A lone tryptophan, set on a strand among leucines and isoleucines, marks the binding site on the target, a tail protein. The binder is a 63-residue helical miniprotein.

Target sequence: MTFETIINTANARATALGKTLIFGDTAVQNVAANELSEDFFTLDVTTGSYTDTNVPGSSAYTVVIRCMGTSAYMRDDGLEIATLIRTDRLLHEMLKSFICGYEIGSLRIAKVQNQYDTIKSGWEATFDVYKYGA

Starting binder: SEEDFSEEEQFLLDLAEDMAKEDPEGAVRAKRLLKSMGNEDLFEAFMDYVREDLGDEYEEVLQ

A model of the two together, with the target as the first chain:
Amino acid sequence: MTFETIINTANARATALGKTLIFGDTAVQNVAANELSEDFFTLDVTTGSYTDTNVPGSSAYTVVIRCMGTSAYMRDDGLEIATLIRTDRLLHEMLKSFICGYEIGSLRIAKVQNQYDTIKSGWEATFDVYKYGA
Amino acid sequence: SEEDFSEEEQFLLDLAEDMAKEDPEGAVRAKRLLKSMGNEDLFEAFMDYVREDLGDEYEEVLQ
Repeated sequence: MTFETIINTANARATALGKTLIFGDTAVQNVAANELSEDFFTLDVTTGSYTDTNVPGSSAYTVVIRCMGTSAYMRDDGLEIATLIRTDRLLHEMLKSFICGYEIGSLRIAKVQNQYDTIKSGWEATFDVYKYGA
Repeated sequence: SEEDFSEEEQFLLDLAEDMAKEDPEGAVRAKRLLKSMGNEDLFEAFMDYVREDLGDEYEEVLQ
């Protein structure tokens, strides 16, 4: 699995769900979030290590995906809960593209609230994707 | 309830159940995913869902 394939997988699923995908770290995400009023995905990919393989030249990618929406954190519990439920369901659909299509490991989920200058809330998934047939 | 899951654990359980109800292959993948995380209560909650709520085509998953 290549870096480009990871990006293409996430892009394809975001498009199928009718959502924007922002590729980049938190600084890029913050800038891009300024222009978004609807729910969106973020993707950040870093190079892994040989720890999960005994094949020389093999690597793993660490993939961080968020689904984020407009936050009402501490202002309106009902609206905040609705955003968290909505982004939860969207992130589920995104994660299926990786879990069902590839070998993944170390999946961790975190709720992330009150993020970015535009104040977004949602969910973050972090997992490893292993090169197969490198 | 018998198990009080954190919001993150409930996310994972909901994801696993959603994968499983789509088809038995999804249930096998979800079982593997949850087993790898080492959370025995979450894993058993998922297995109870499969056992109690899904049909006979899921026998492989229960093994």

Every structure here, and every gain, loss or lack of change, is computed rather than measured. Substitutions are made in the working design, meaning the best binder so far, and the residues they contact belong to the target.

## Design 1

Binder E8, in the first helix, rests against target I109 and A110 and hydrogen-bonds to the K111 backbone. What does E8S do?

It is predicted to be neutral and is not kept. Serine still touches I109 and bonds to that residue's backbone, so one hydrogen bond may simply replace another.

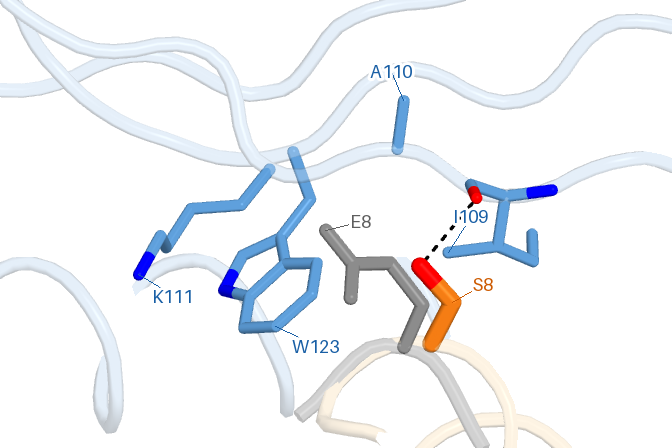
E8S with target I109, A110, K111 and W123; old side chains are gray, new ones orange and target residues blue. The close-ups each come from a single predicted structure, whose polar contacts are dashed; a bond that most other predictions lack is treated as absent in the text.

## Design 2

Binder S36, in the second helix, has no steady partner. How does S36R fare?

The substitution is expected to help, and this becomes the working design. Arginine forms a salt bridge with E103 and a hydrogen bond to the I104 backbone, apparently reaching a target loop too distant for serine.

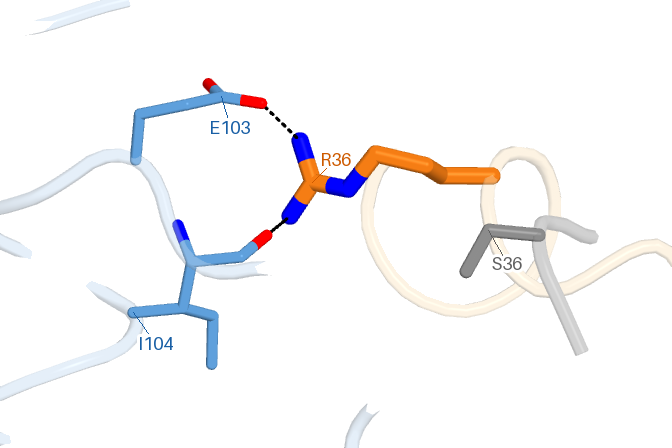
S36R with target E103 and I104.

## Design 3

Binder E8 now lies against R108 and I109, with a salt bridge to the first and a hydrogen bond to the backbone of the second. What does E8S do here?

This time it is expected to hurt, and is dropped. Serine keeps the I109 contacts but loses the salt bridge, which the starting glutamate lacks. That may explain the difference from design 1.

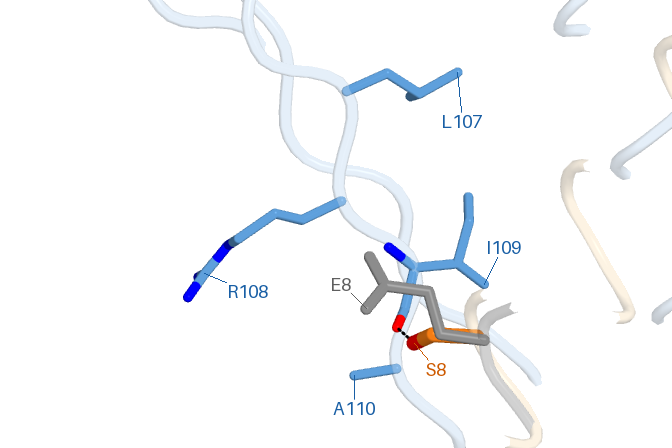
E8S with target L107, R108, I109 and A110.

## Design 4

Binder E8 has those same partners, L12 touches L107 and I109, and A16 and N39 lack steady contacts. What follows from E8S/L12I/A16L/N39D?

The set is predicted to be highly beneficial, and all four carry forward. S8 bonds to the I109 backbone, I12 keeps leucine's partners, L16 grazes I99, and D39 stays unengaged. Binder R29 also gains bonds to E103 and the Y102 backbone. A better hydrophobic fit is plausible, but no single substitution can take the credit.

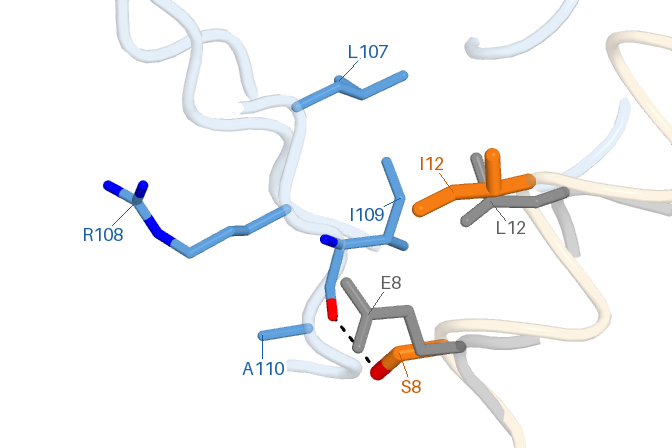
E8S/L12I with target L107, R108, I109 and A110.

## Design 5

Binder R29 leans on I99 and C100, bonds to the C100 and Y102 backbones, and pairs with E103. What is the effect of R29A?

The predicted effect is neutral, so the working design stands. Alanine retains only the I99 contact. The lost bonds may be dispensable because binder R32 and R36 also pair with E103.

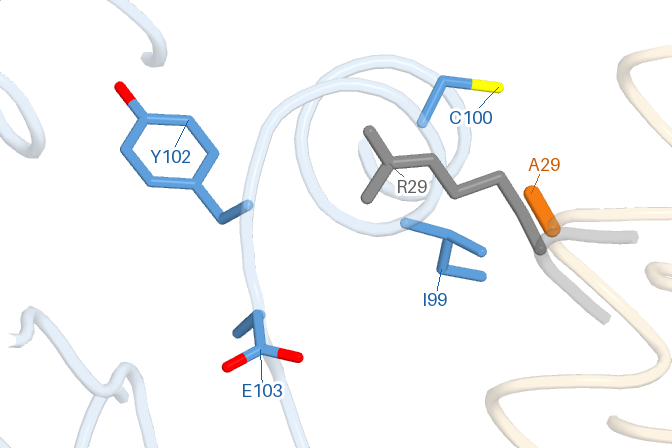
R29A with target I99, C100, Y102 and E103.

## Design 6

Binder E7 pairs with K111, S8 bonds to I109, and R32 pairs with E103, while F11 nestles among D88, L91, H92, L95, I109 and W123. What about E7T/S8F/F11I/R32G?

It is expected to hurt badly and is discarded. The binder cannot be placed reliably, so its new contacts are unknown. Removing two charges, shrinking the side chain at 11 and crowding position 8 could all contribute.

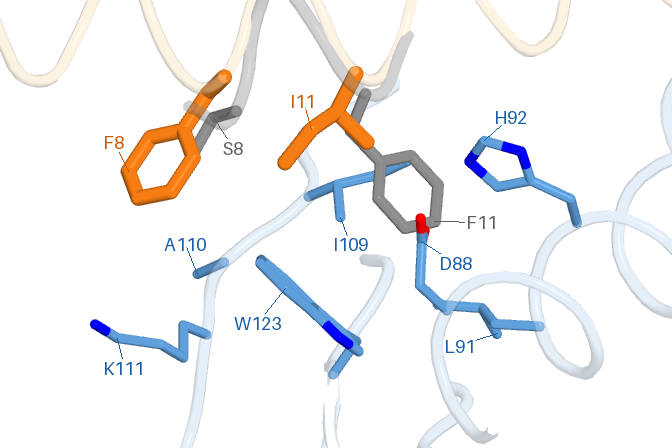
S8F/F11I with target D88, L91, H92, I109, K111 and W123.

## Design 7

Binder E17 and G26 have no steady partners, and R29 contacts I99, C100, Y102 and E103. R36 pairs with E103, bonds to the I104 backbone and touches Y130. How does E17R/G26K/R29A/R36N fare?

Predicted to be beneficial, it becomes the working design. K26 reaches C100, A29 sits against I99 and C100, and N36 hydrogen-bonds to E103 and the I104 backbone. R17 makes no steady contact, while binder E7 now touches W123. Shorter side chains at 29 and 36 may fit the loop more comfortably, though their share is not isolated.

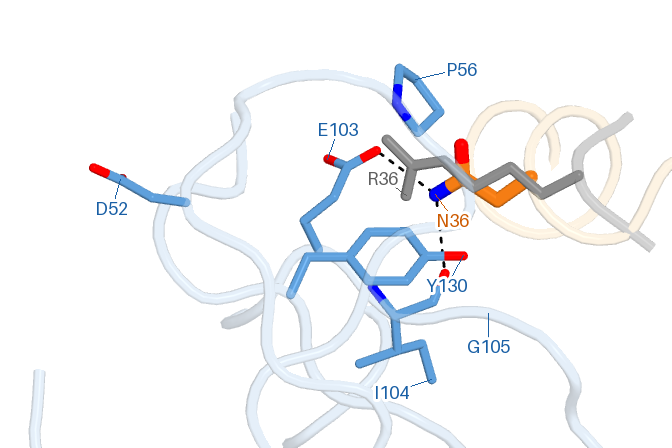
R36N with target E103, I104, G105 and Y130 among its neighbors.

## Design 8

Binder S8 bonds to I109, M19 covers K96 and I99, E22 pairs with K96, and N36 bonds to E103 and I104. What does S8W/M19E/E22D/N36L do?

The combination is predicted to be strongly deleterious and is set aside, with no dependable bound arrangement. Possible causes include bulk at 8, a charge beside hydrophobic I99, and leucine's inability to form side-chain hydrogen bonds.

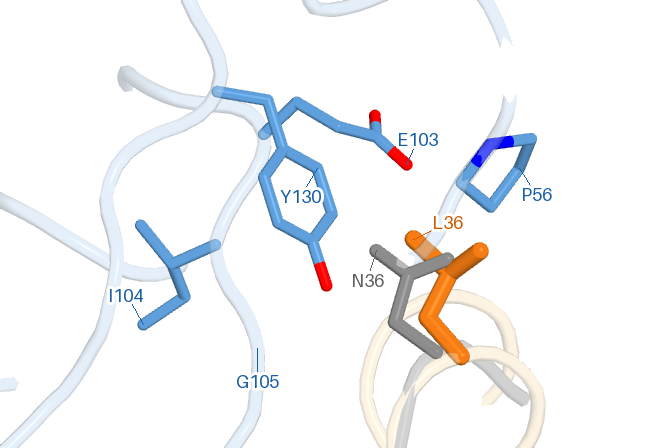
N36L overlaid on the working design's pose, with target P56, E103, I104, G105 and Y130.

## Design 9

Binder L15 lies against H92, L95, K96 and I99, while S8, E22 and N36 make the polar contacts just described. How does S8V/L15G/E22N/N36S compare?

It is expected to hurt greatly and is not kept. No trustworthy complex emerges. Glycine removes a hydrophobic side chain and tends to loosen helices, but the other three substitutions may share the blame.

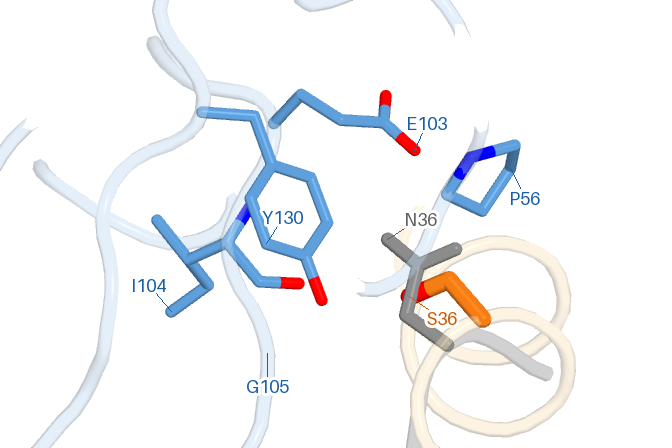
N36S overlaid on the working design's pose, with target P56, E103, I104, G105 and Y130.

## Design 10

Binder R32 lies along E103 and forms a salt bridge with it. What happens with R32V?

This substitution alone is predicted to be highly deleterious, so arginine stays. Valine makes no steady target contact. The lost charge pair is the likely cause, perhaps compounded by valine's poor fit in helices.

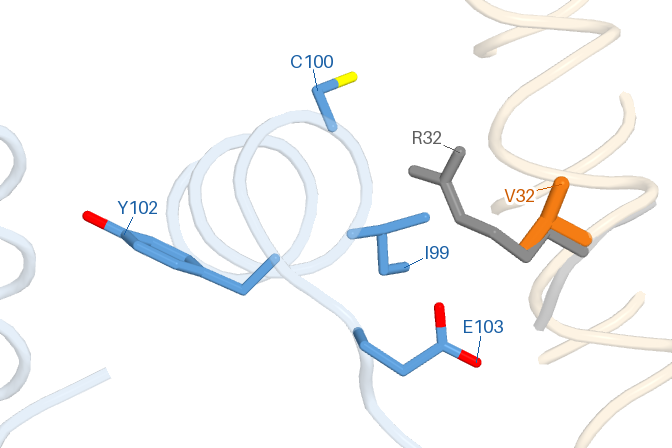
R32V with target I99, C100, Y102 and E103.

## Design 11

Binder E7 contacts K111 and W123, I12 touches L107 and I109, L15 rests on the target helix, and N36 bonds to E103 and I104. What comes of E7I/I12S/L15Q/N36R?

Together they are expected to hurt severely, and none is kept. The binder's placement is uncertain. Polar side chains at 12 and 15 probably suit their hydrophobic partners poorly, and isoleucine cannot form a salt bridge with K111.

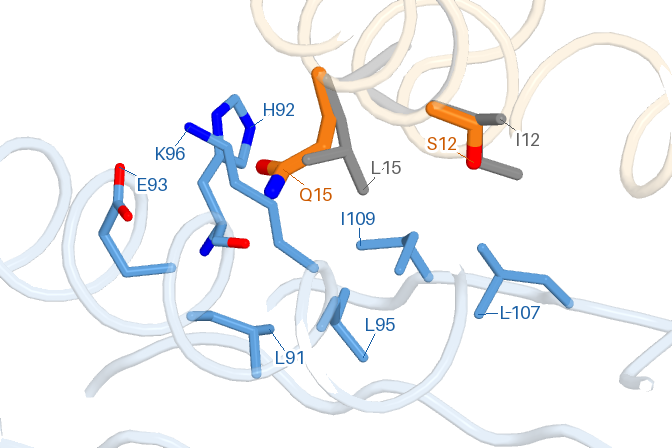
I12S/L15Q overlaid on the working design's pose, with target H92, L95, K96, L107 and I109.

## Design 12

Binder I12 touches L107 and I109, and L33 touches I99, I104 and L107. L16 only brushes I99, as M37 does S106 and L107. What does I12V/L16I/L33I/M37Y do?

The prediction is strongly deleterious, leaving the working design unchanged. There is no reliable complex to explain why. The side chains remain largely hydrophobic, which suggests that shape matters too.

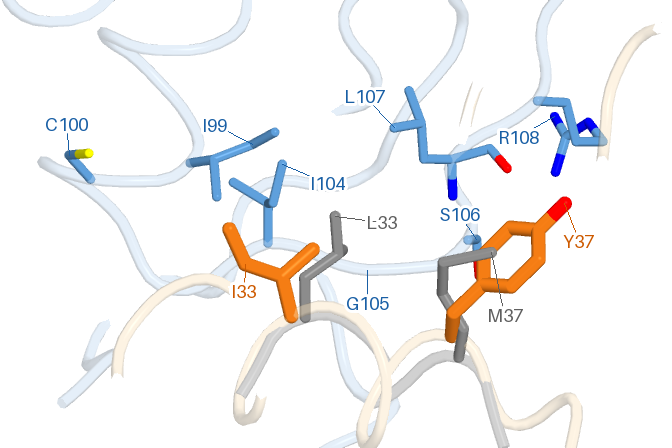
L33I/M37Y overlaid on the working design's pose, with target I99, I104, S106 and L107.

## Design 13

Binder S8 bonds to I109, while L15, M19 and L33 converge on I99. How does S8M/L15F/M19R/L33H fare?

It is expected to hurt substantially and is dropped. No convincing binding mode appears. Larger or more polar side chains may disrupt the hydrophobic cluster around I99, and methionine lacks serine's hydroxyl.

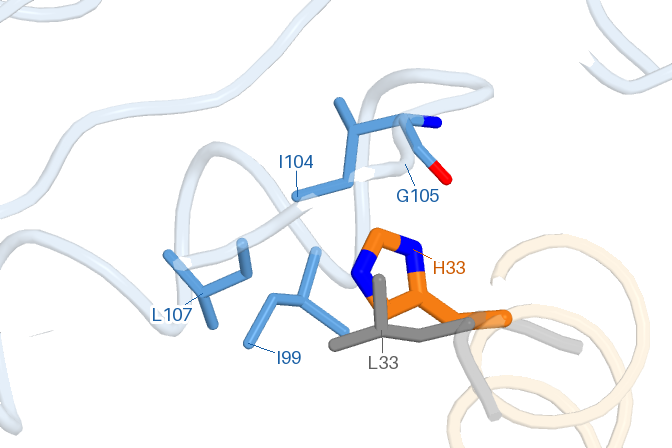
L33H overlaid on the working design's pose, with target I99, I104, G105 and L107.

## Design 14

Binder L33 touches I99, I104 and L107, and N36 bonds to E103 and I104. In its third helix, D48 and D53 lack steady contacts. What about L33F/N36R/D48R/D53E?

This design is predicted to be deleterious and is not adopted. F33 keeps leucine's partners, R36 pairs with E103 but misses the I104 backbone, and R48 and E53 remain unengaged. Binder A29 loses I99, hinting that added bulk shifts the second helix.

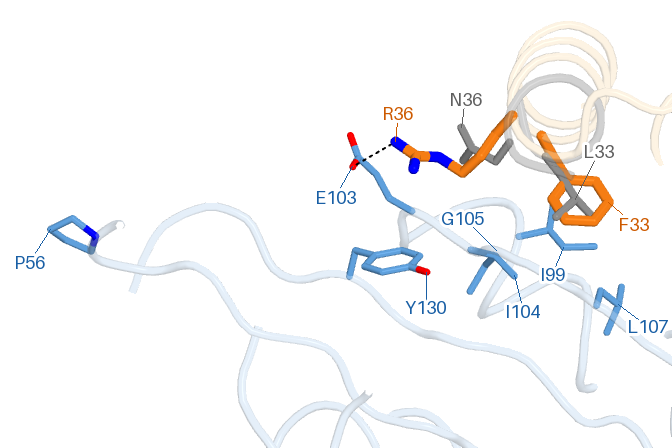
L33F/N36R with target I99, E103, I104, L107 and Y130.

## Design 15

Binder F11 sits among D88, L91, H92, I109 and W123. L16 grazes I99, E22 pairs with K96 near like-charged E93, and A29 touches I99 and C100. What does F11R/L16I/E22D/A29Q do?

The net effect is predicted to be neutral, and the working design stays. R11 keeps I109 and W123, forms a salt bridge with D88 and makes a backbone hydrogen bond with H92. I16 loses contact, D22 still pairs with K96, and Q29 keeps alanine's partners. The new polar bonds may offset the missing ring.

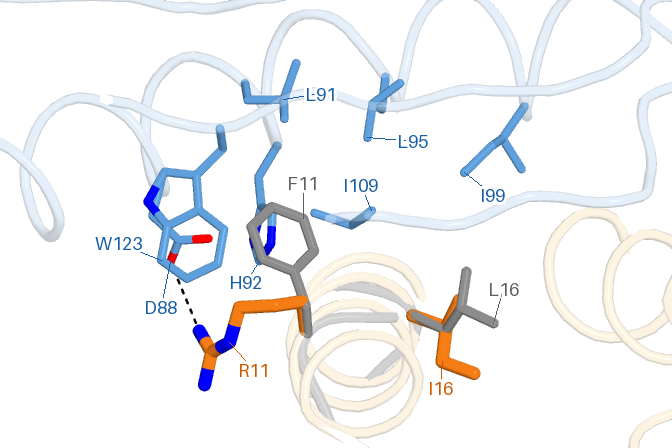
F11R/L16I with target D88, H92, I99, I109 and W123.

## Design 16

Binder L16 makes only glancing contact with I99. What is the effect of L16Y?

Tyrosine is expected to hurt a great deal, so leucine remains. The binder has no reliable placement, and the small original contact does not explain the loss. The larger ring may crowd the interface or the binder's own core.

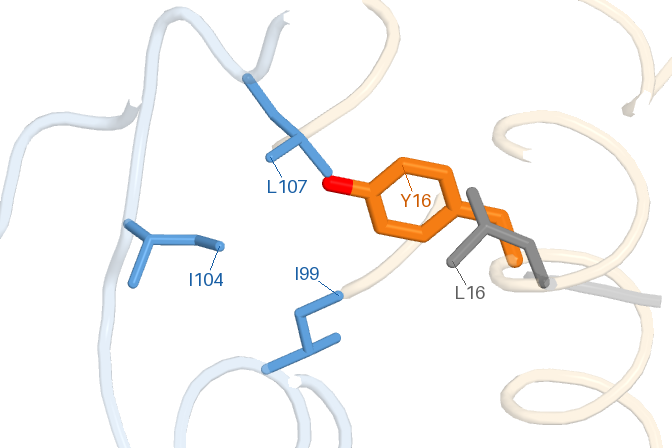
L16Y with target I99, I104 and L107.

## Design 17

Binder F11 occupies the patch beside W123, M19 covers K96 and I99, R32 pairs with E103, and M37 skims S106 and L107. How does F11Y/M19L/R32V/M37A compare?

It is predicted to be highly deleterious and is discarded, with no credible bound structure. R32V is very costly by itself in design 10, so little can be concluded about the other three.

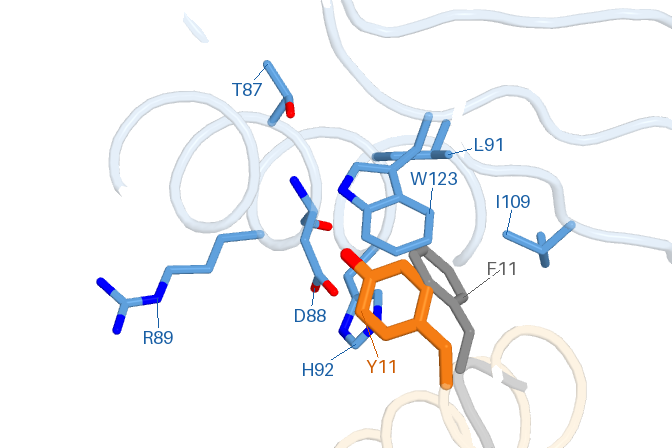
F11Y overlaid on the working design's pose, with target D88, L91, H92, I109 and W123.

## Design 18

Binder L15 rests against H92, L95, K96 and I99. What does L15N do?

It is expected to hurt sharply and is rejected. The complex becomes uncertain. Asparagine is close to leucine in size but polar, suggesting that this face of the target helix needs a hydrophobic partner.

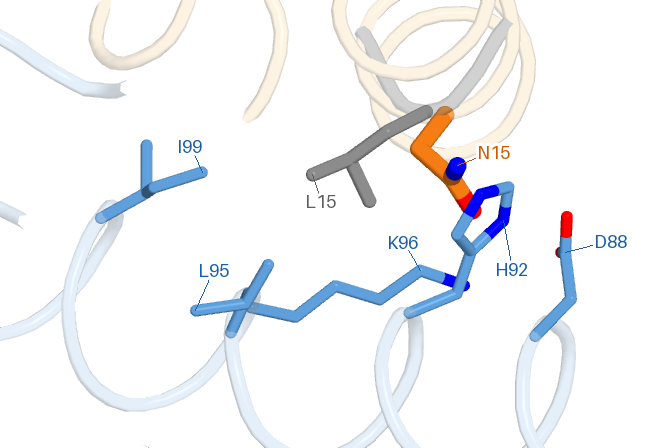
L15N overlaid on the working design's pose, with target D88, H92, L95, K96 and I99.

## What the target wants

The best overall is design 7, which carries E8S/L12I/A16L/E17R/G26K/R29A/S36N/N39D and is predicted to bind far better than the starting binder.

Final binder: SEEDFSESEQFILDLLRDMAKEDPEKAVAAKRLLKNMGDEDLFEAFMDYVREDLGDEYEEVLQ

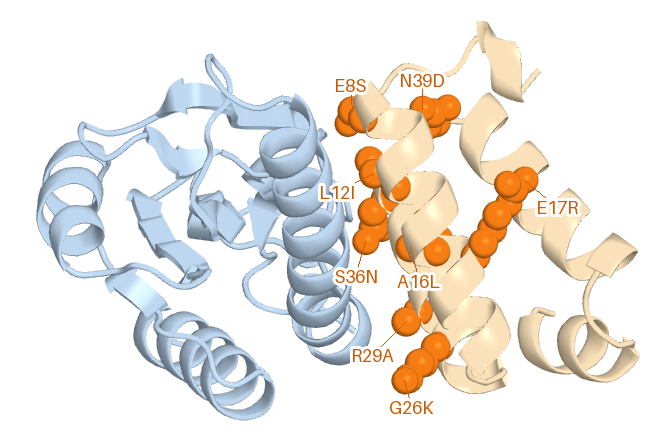
The final complex, with the target pale blue, the binder pale orange and side chains that differ from the start as orange spheres.

The predictions favor an aliphatic center, with binder L15 and M19 on the target helix, I12 on L107 and I109, and L33 among I99, I104 and L107. Binder F11 covers the patch beside W123, although arginine is tolerated there in one combination.

Around that center they favor well-placed polar groups: binder R32 pairing with E103, N36 bonding to the same loop, and E7 and E22 facing K111 and K96. Position 8 bonds to the target backbone as either serine or glutamate, and alanine suffices at 29.

The clearest things to avoid, each shown by a single substitution, are asparagine at 15, tyrosine at 16 and valine in place of R32. Bulky hydrophobic residues at 8 and replacements for L33 also look unfavorable, though that evidence comes only from combined substitutions.